Biochemist: A tryptophan stands out in this site on the Rieske domain-containing protein from Mortierellaceae. What meets it?

The target: MIKVIEIPQPGRYPPQKRIAVSFFHNKWYAFINICPHQGSALSRGTMTDIEDMGIVWGAGVTCSLHSWTFDVSSGQSDSTRFVIDTHDVKEIDGHVFVSEKPKNGHIAGPRRDFGGREMN

The starting nanobody, our baseline until a trial beats it: QVQLVESGGGLVQAGDSLRLSCAASGRTFGIGGMGWFRQAPGKERERVASISYDGDDTDYADSVKGRFTISRDNAKRTLYLQMNTLKPEDTAVYYCAARYGFRELYWGQGTQVTVSS

The predicted pose of the binder on its target:
Amino acid sequence: MIKVIEIPQPGRYPPQKRIAVSFFHNKWYAFINICPHQGSALSRGTMTDIEDMGIVWGAGVTCSLHSWTFDVSSGQSDSTRFVIDTHDVKEIDGHVFVSEKPKNGHIAGPRRDFGGREMN
Amino acid sequence: QVQLVESGGGLVQAGDSLRLSCAASGRTFGIGGMGWFRQAPGKERERVASISYDGDDTDYADSVKGRFTISRDNAKRTLYLQMNTLKPEDTAVYYCAARYGFRELYWGQGTQVTVSS
Repeated sequence: MIKVIEIPQPGRYPPQKRIAVSFFHNKWYAFINICPHQGSALSRGTMTDIEDMGIVWGAGVTCSLHSWTFDVSSGQSDSTRFVIDTHDVKEIDGHVFVSEKPKNGHIAGPRRDFGGREMN
Repeated sequence: QVQLVESGGGLVQAGDSLRLSCAASGRTFGIGGMGWFRQAPGKERERVASISYDGDDTDYADSVKGRFTISRDNAKRTLYLQMNTLKPEDTAVYYCAARYGFRELYWGQGTQVTVSS
């Protein structure tokens, strides 16, 4: 269950950035709502555990079109060298706050957001 | 192309503390989860602690809960393990591990921790 919000991106077009937000296994995650493959909405995808050796290492989102899966913390994937922007999320007094700047800006890799618009 | 190098191991007495560090290098560092594993002679390698990229989703083996703390500093590309109240049973080679994507797990060469009574 992935919801979409808009956050401002001052001085850019479009003036709003669409962010997928999910509460998954007792933690909030936020990431750009655009799969870098063909621009599909990641909010139509599926949240999953990143599991190996009986250990849950983190969480990922799988794009509904071509099953590319991205780590929703680092933004990285086995399927591609593209990186998706991820954002900090905090819950304070029952309110959820999402950072304006990506938390993963230091991670190398091409970002492709198709001008900030999902291709539905 | 990720290299992991552990440091901070050594010989200590029971009850002492040690802090392990794991330095990661490579152009794609900043990948998902990281963790500490250990292997004592004649035993299988076991997970000690794991941490998400964000640093706020951690898990610990029952044998170390309350004594060990995992943390990471993504700006320095470094993973840490603070080991307090060490016991002889903690004697092992400690390995750093980092996950790149969903299928690749990278390992360091390990650092020896020896706890004498």

Structural biologist: Numbering each chain sequentially, that is the target's W57, met by the binder's framework F37 and CDR3 residues R99 and L105. All structures and effects here are computed predictions, not measurements.

Biochemist: Do G30R and G33A in CDR1, with R99D and F102I in CDR3, help or hurt?

Structural biologist: They hurt predicted binding. Originally, R99 forms a salt bridge with the target's D52, and F102 lies against its I50, T69 and F70. The variant has no reliable placement, and no single swap can be blamed.

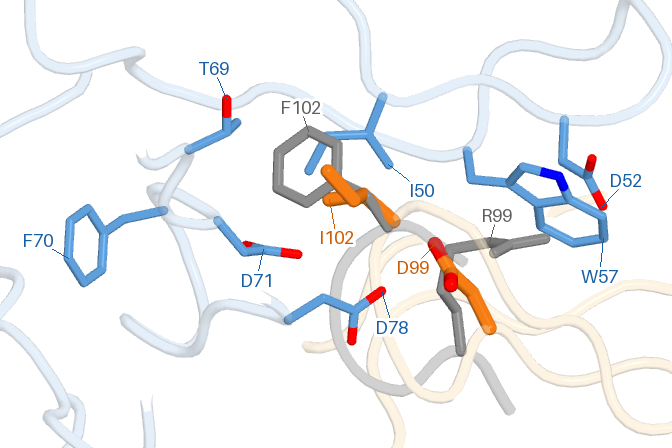
F102I and R99D near the target's I50, D52 and T69, with old side chains gray, new ones orange and target residues blue. Dashes in these pictures mark polar contacts in a single prediction; the text goes by what most predictions agree on, which may be fewer bonds.

Biochemist: If built, would Y53Q in CDR2 with F102L beat the baseline?

Structural biologist: Probably not; it is predicted to fall short. Y53 touches the target's S73 and hydrogen-bonds to its H106. With both aromatic rings gone, the docking becomes uncertain.

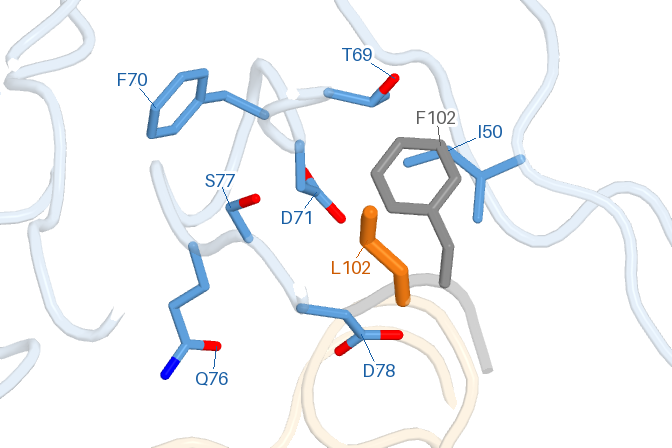
F102L beside the target's I50, T69 and F70.

Biochemist: Is R99N an improvement?

Structural biologist: No, it is predicted to be on par. Asparagine still touches the target's W57 but gives up the salt bridge to D52, suggesting that bridge is dispensable.

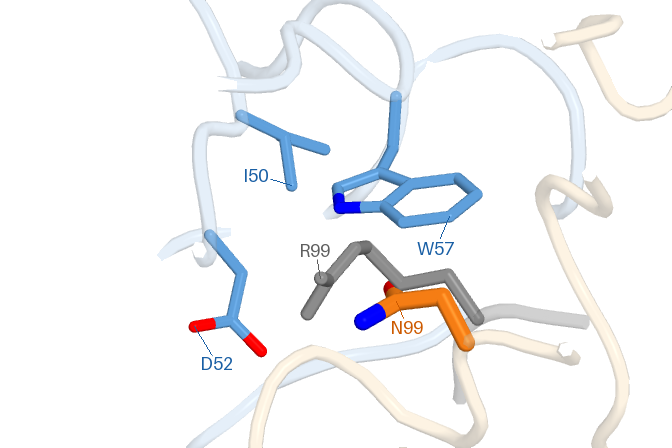
R99N with the target's I50, D52 and W57.

Biochemist: Is binding gained or reduced with Y100L in CDR3?

Structural biologist: Neither; predicted binding is unchanged. Tyrosine rests on the target's Q76, whereas leucine finds no lasting partner. A new salt bridge from the binder's R103 to the target's D78 may compensate.

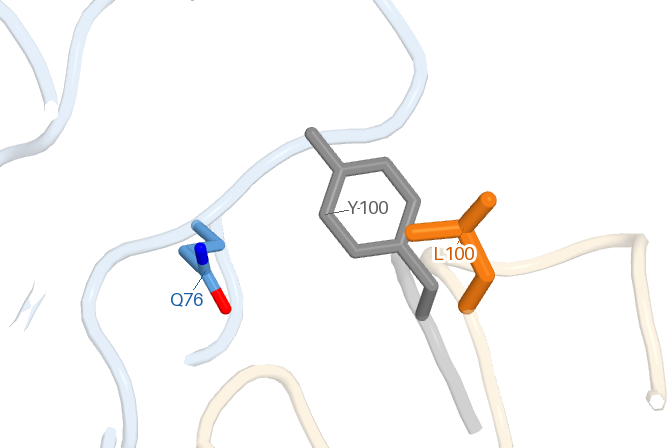
Y100L next to the target's Q76.

Biochemist: What is your verdict on Y53K with D56Y, both in CDR2?

Structural biologist: Unfavourable; predicted binding goes down, with no dependable pose. D56 pairs with the target's K27 in the baseline. Removing that acid while adding lysine nearby may suit this basic patch poorly.

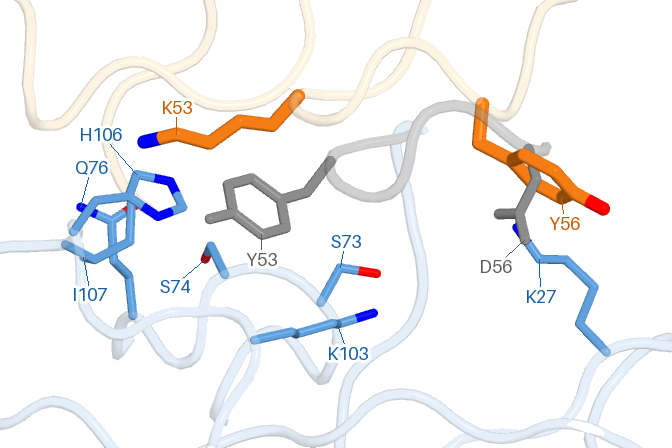
Y53K and D56Y near the target's K27, S73 and H106.

Biochemist: Do A97F and F102W in CDR3 help or hurt?

Structural biologist: They hurt, by prediction. A97 only grazes the target's W57, while F102 already sits against its I50 and T69. Both side chains grow, so crowding is plausible, though the new arrangement is unresolved.

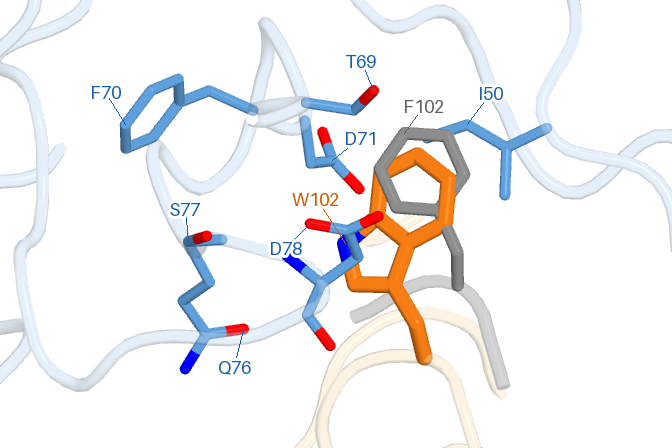
F102W by the target's I50, T69 and F70.

Biochemist: Would an R99E variant outperform the baseline?

Structural biologist: Probably not; it is expected to bind less well and cannot be placed confidently. Since neutral asparagine is tolerated, the likely trouble is an acid facing the target's acidic D52.

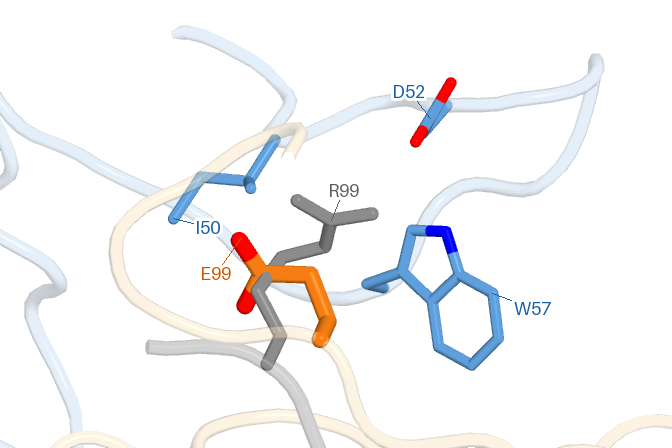
R99E with the target's D52 and W57.

Biochemist: Does G101V in CDR3 improve on the baseline?

Structural biologist: Yes, it is a predicted improvement and becomes the baseline. Glycine hardly reaches the target's S77 and D78; valine nestles against both and Q76. A compact branched side chain probably fills unused space.

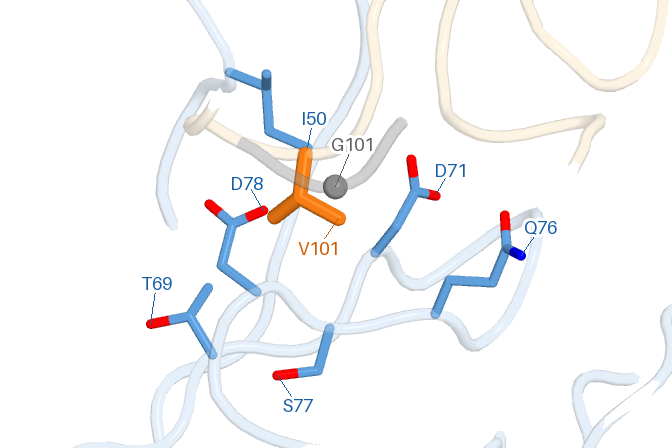
G101V against the target's Q76, S77 and D78.

Biochemist: Is binding gained or reduced with F29Y in CDR1 plus F102I?

Structural biologist: Reduced, in the prediction. Either ring at 29 merely brushes the target's Q76. Isoleucine at 102 keeps the target's I50, T69 and the backbone bond to D78, but loses T48 and D49. The pose also shifts, obscuring the cause.

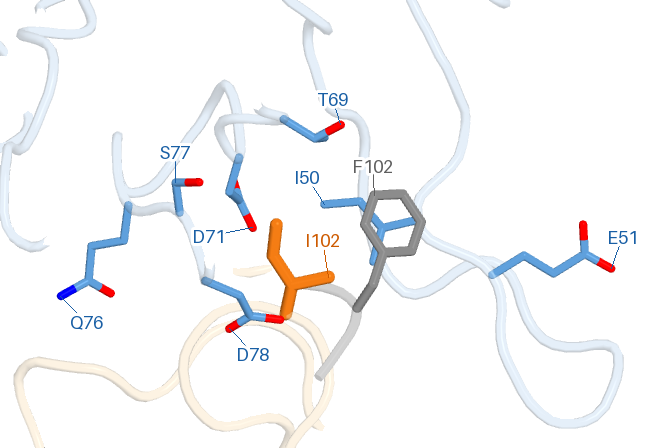
F102I near the target's I50, T69 and D78.

Biochemist: How do you judge I31L in CDR1?

Structural biologist: Unfavourable; predicted binding falls. Isoleucine skims the target's S74 and Q76, leucine only Q76. Elsewhere, the binder's F102 and W107 lose the target's T48 and M53, respectively, so the altered branching may disturb how the binder sits.

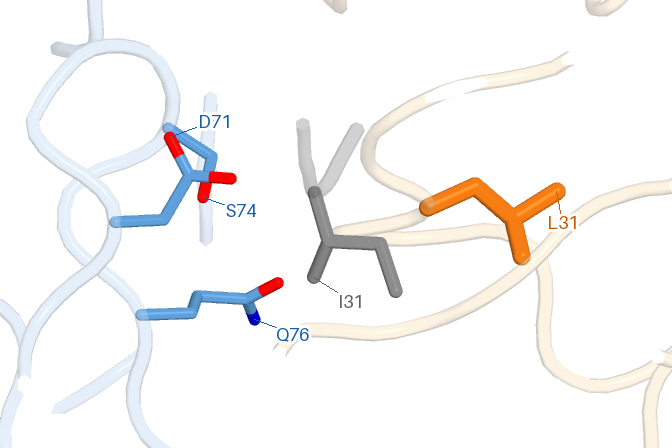
I31L beside the target's S74 and Q76.

Biochemist: Does M34Q in CDR1 with V101H help or hurt?

Structural biologist: It hurts predicted binding badly, leaving no trustworthy pose. M34 scarcely meets the target's W57 and may mainly support the nanobody's fold, while histidine could fit poorly where valine meets the target's Q76 to D78.

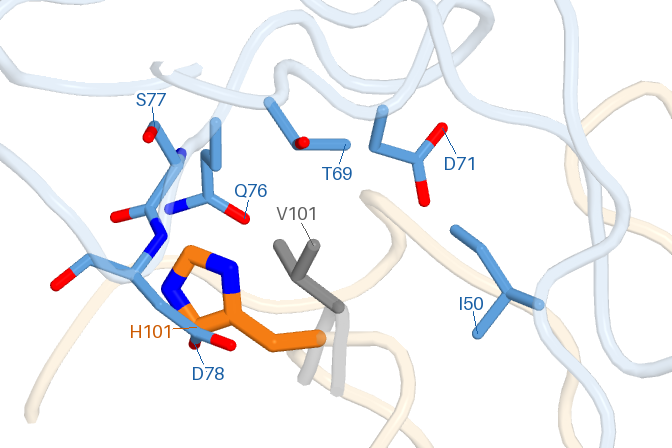
V101H, laid onto the earlier design's pose, near the target's Q76, S77 and D78.

Biochemist: If made, would R99D with V101G beat the baseline?

Structural biologist: Probably not; it is predicted to fall far short, with uncertain docking. It removes the helpful valine and again puts an acid where arginine pairs with the target's D52. Both probably contribute.

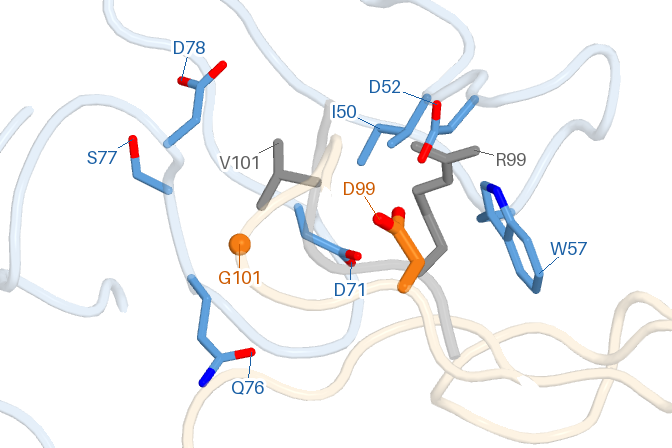
R99D and V101G with the target's D52, W57 and D78.

Biochemist: Is G32N in CDR1 with R99K an improvement?

Structural biologist: Yes, a large predicted one, and both join the baseline. Glycine barely reaches the target's D71; asparagine hydrogen-bonds to it and to the G58 backbone, and touches I50. Lysine retains arginine's packing against the target's I50, D52 and W57, without the salt bridge. The new hydrogen bonds may explain the gain, but neither swap is tested alone.

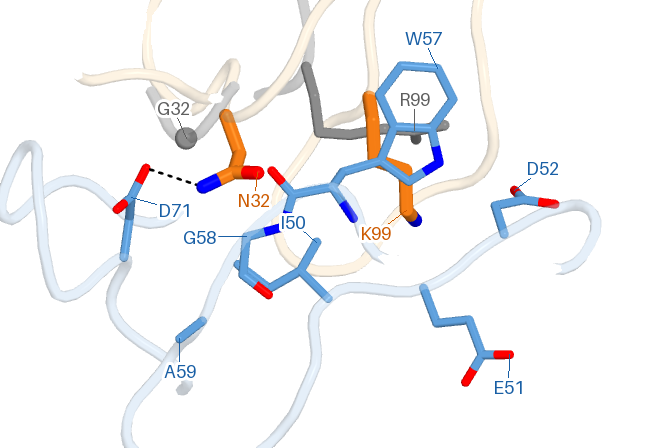
R99K and G32N among the target's D52, W57, G58 and D71.

Biochemist: Is binding gained or reduced with F29V, Y53V, K99Y and V101H?

Structural biologist: Sharply reduced, by prediction, with no credible placement. In the baseline, F29 meets the target's Q76, R81 and V83, Y53 its S73, S74 and I107, K99 its W57, and V101 its I50, T69 and D71. Changing all these together hides which matters most.

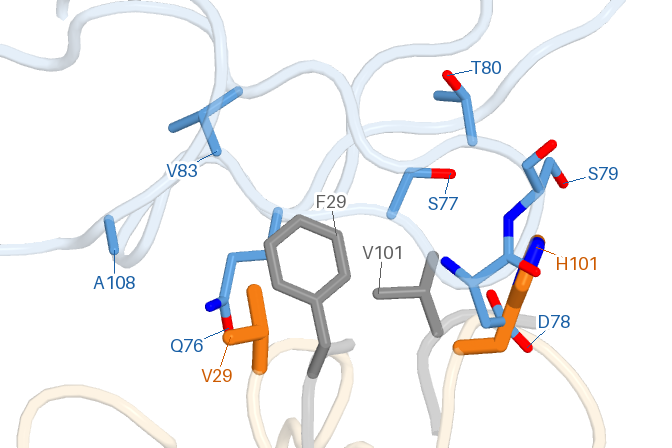
F29V and V101H, laid onto the earlier design's pose, near the target's Q76, D78 and V83.

Biochemist: And your verdict on G30R, G33P, Y100W and F102L?

Structural biologist: Favourable; predicted binding rises, and all four enter the baseline. G30 offers only a backbone bond to the target's Q76, whereas arginine forms a salt bridge with D78 and bonds to the S77 and T80 backbones. Proline settles against the target's W57, which glycine only grazes. Tryptophan keeps tyrosine's contact with the target's D78, and leucine adds T69 while preserving the backbone bond to D78. The credit is shared, and G30R and F102L also appear in losing combinations, so context seems to matter.

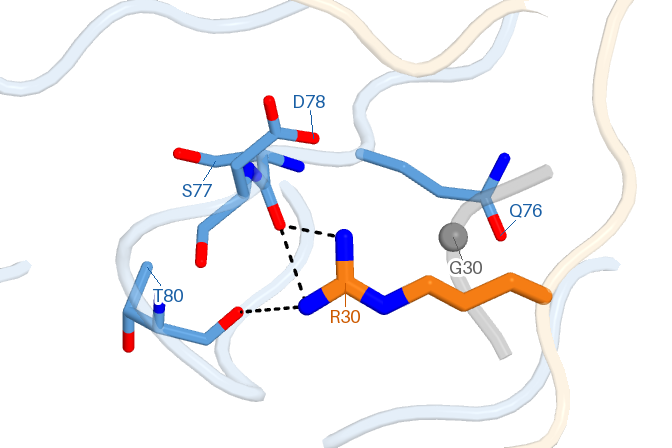
G30R, with the old binder laid onto the new pose, by the target's S77, D78 and T80.

Biochemist: Does V101Y help or hurt?

Structural biologist: It hurts predicted binding. Like valine, tyrosine meets the target's I50 and D78; it loses T69 but gains D71 and hydrogen bonds to S74 and Q76. These contacts do not explain the decline, though the ring may be too bulky.

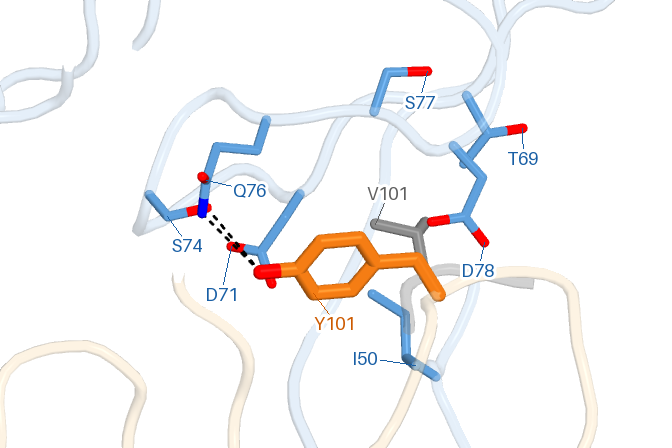
V101Y among the target's I50, T69, S74 and Q76.

Biochemist: Which design is best overall?

Structural biologist: The one carrying G30R, G32N, G33P, R99K, Y100W, G101V and F102L. It has a confidently modelled interface and is predicted to bind far better than the start.

Its sequence: QVQLVESGGGLVQAGDSLRLSCAASGRTFRINPMGWFRQAPGKERERVASISYDGDDTDYADSVKGRFTISRDNAKRTLYLQMNTLKPEDTAVYYCAAKWVLRELYWGQGTQVTVSS

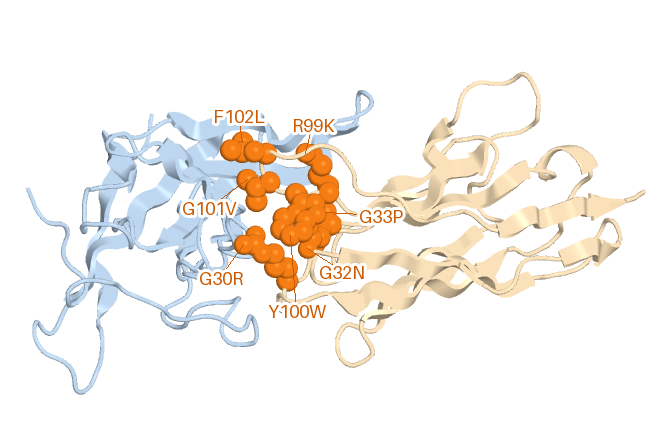
The whole final complex, with the target pale blue, the binder pale orange and side chains differing from the start as orange spheres.

Biochemist: What does this target want from a binder?

Structural biologist: The predictions favour hydrophobic cover for the target's M53, I55 and W57, supplied by the binder's P33, F37, L105 and W107. The target's D78 takes backbone bonds from binder positions 101 to 103 and a salt bridge from R30, while its K27 pairs with the binder's D57.

On the binder, they favour compact valine at 101, isoleucine at 31 and a basic or small neutral side chain at 99. Tyrosine at 53, asparagine at 32 and leucine at 102 belong to the best design, though none is tested alone. They disfavour acids at 99, leucine at 31, and either glycine or a bulky ring at 101.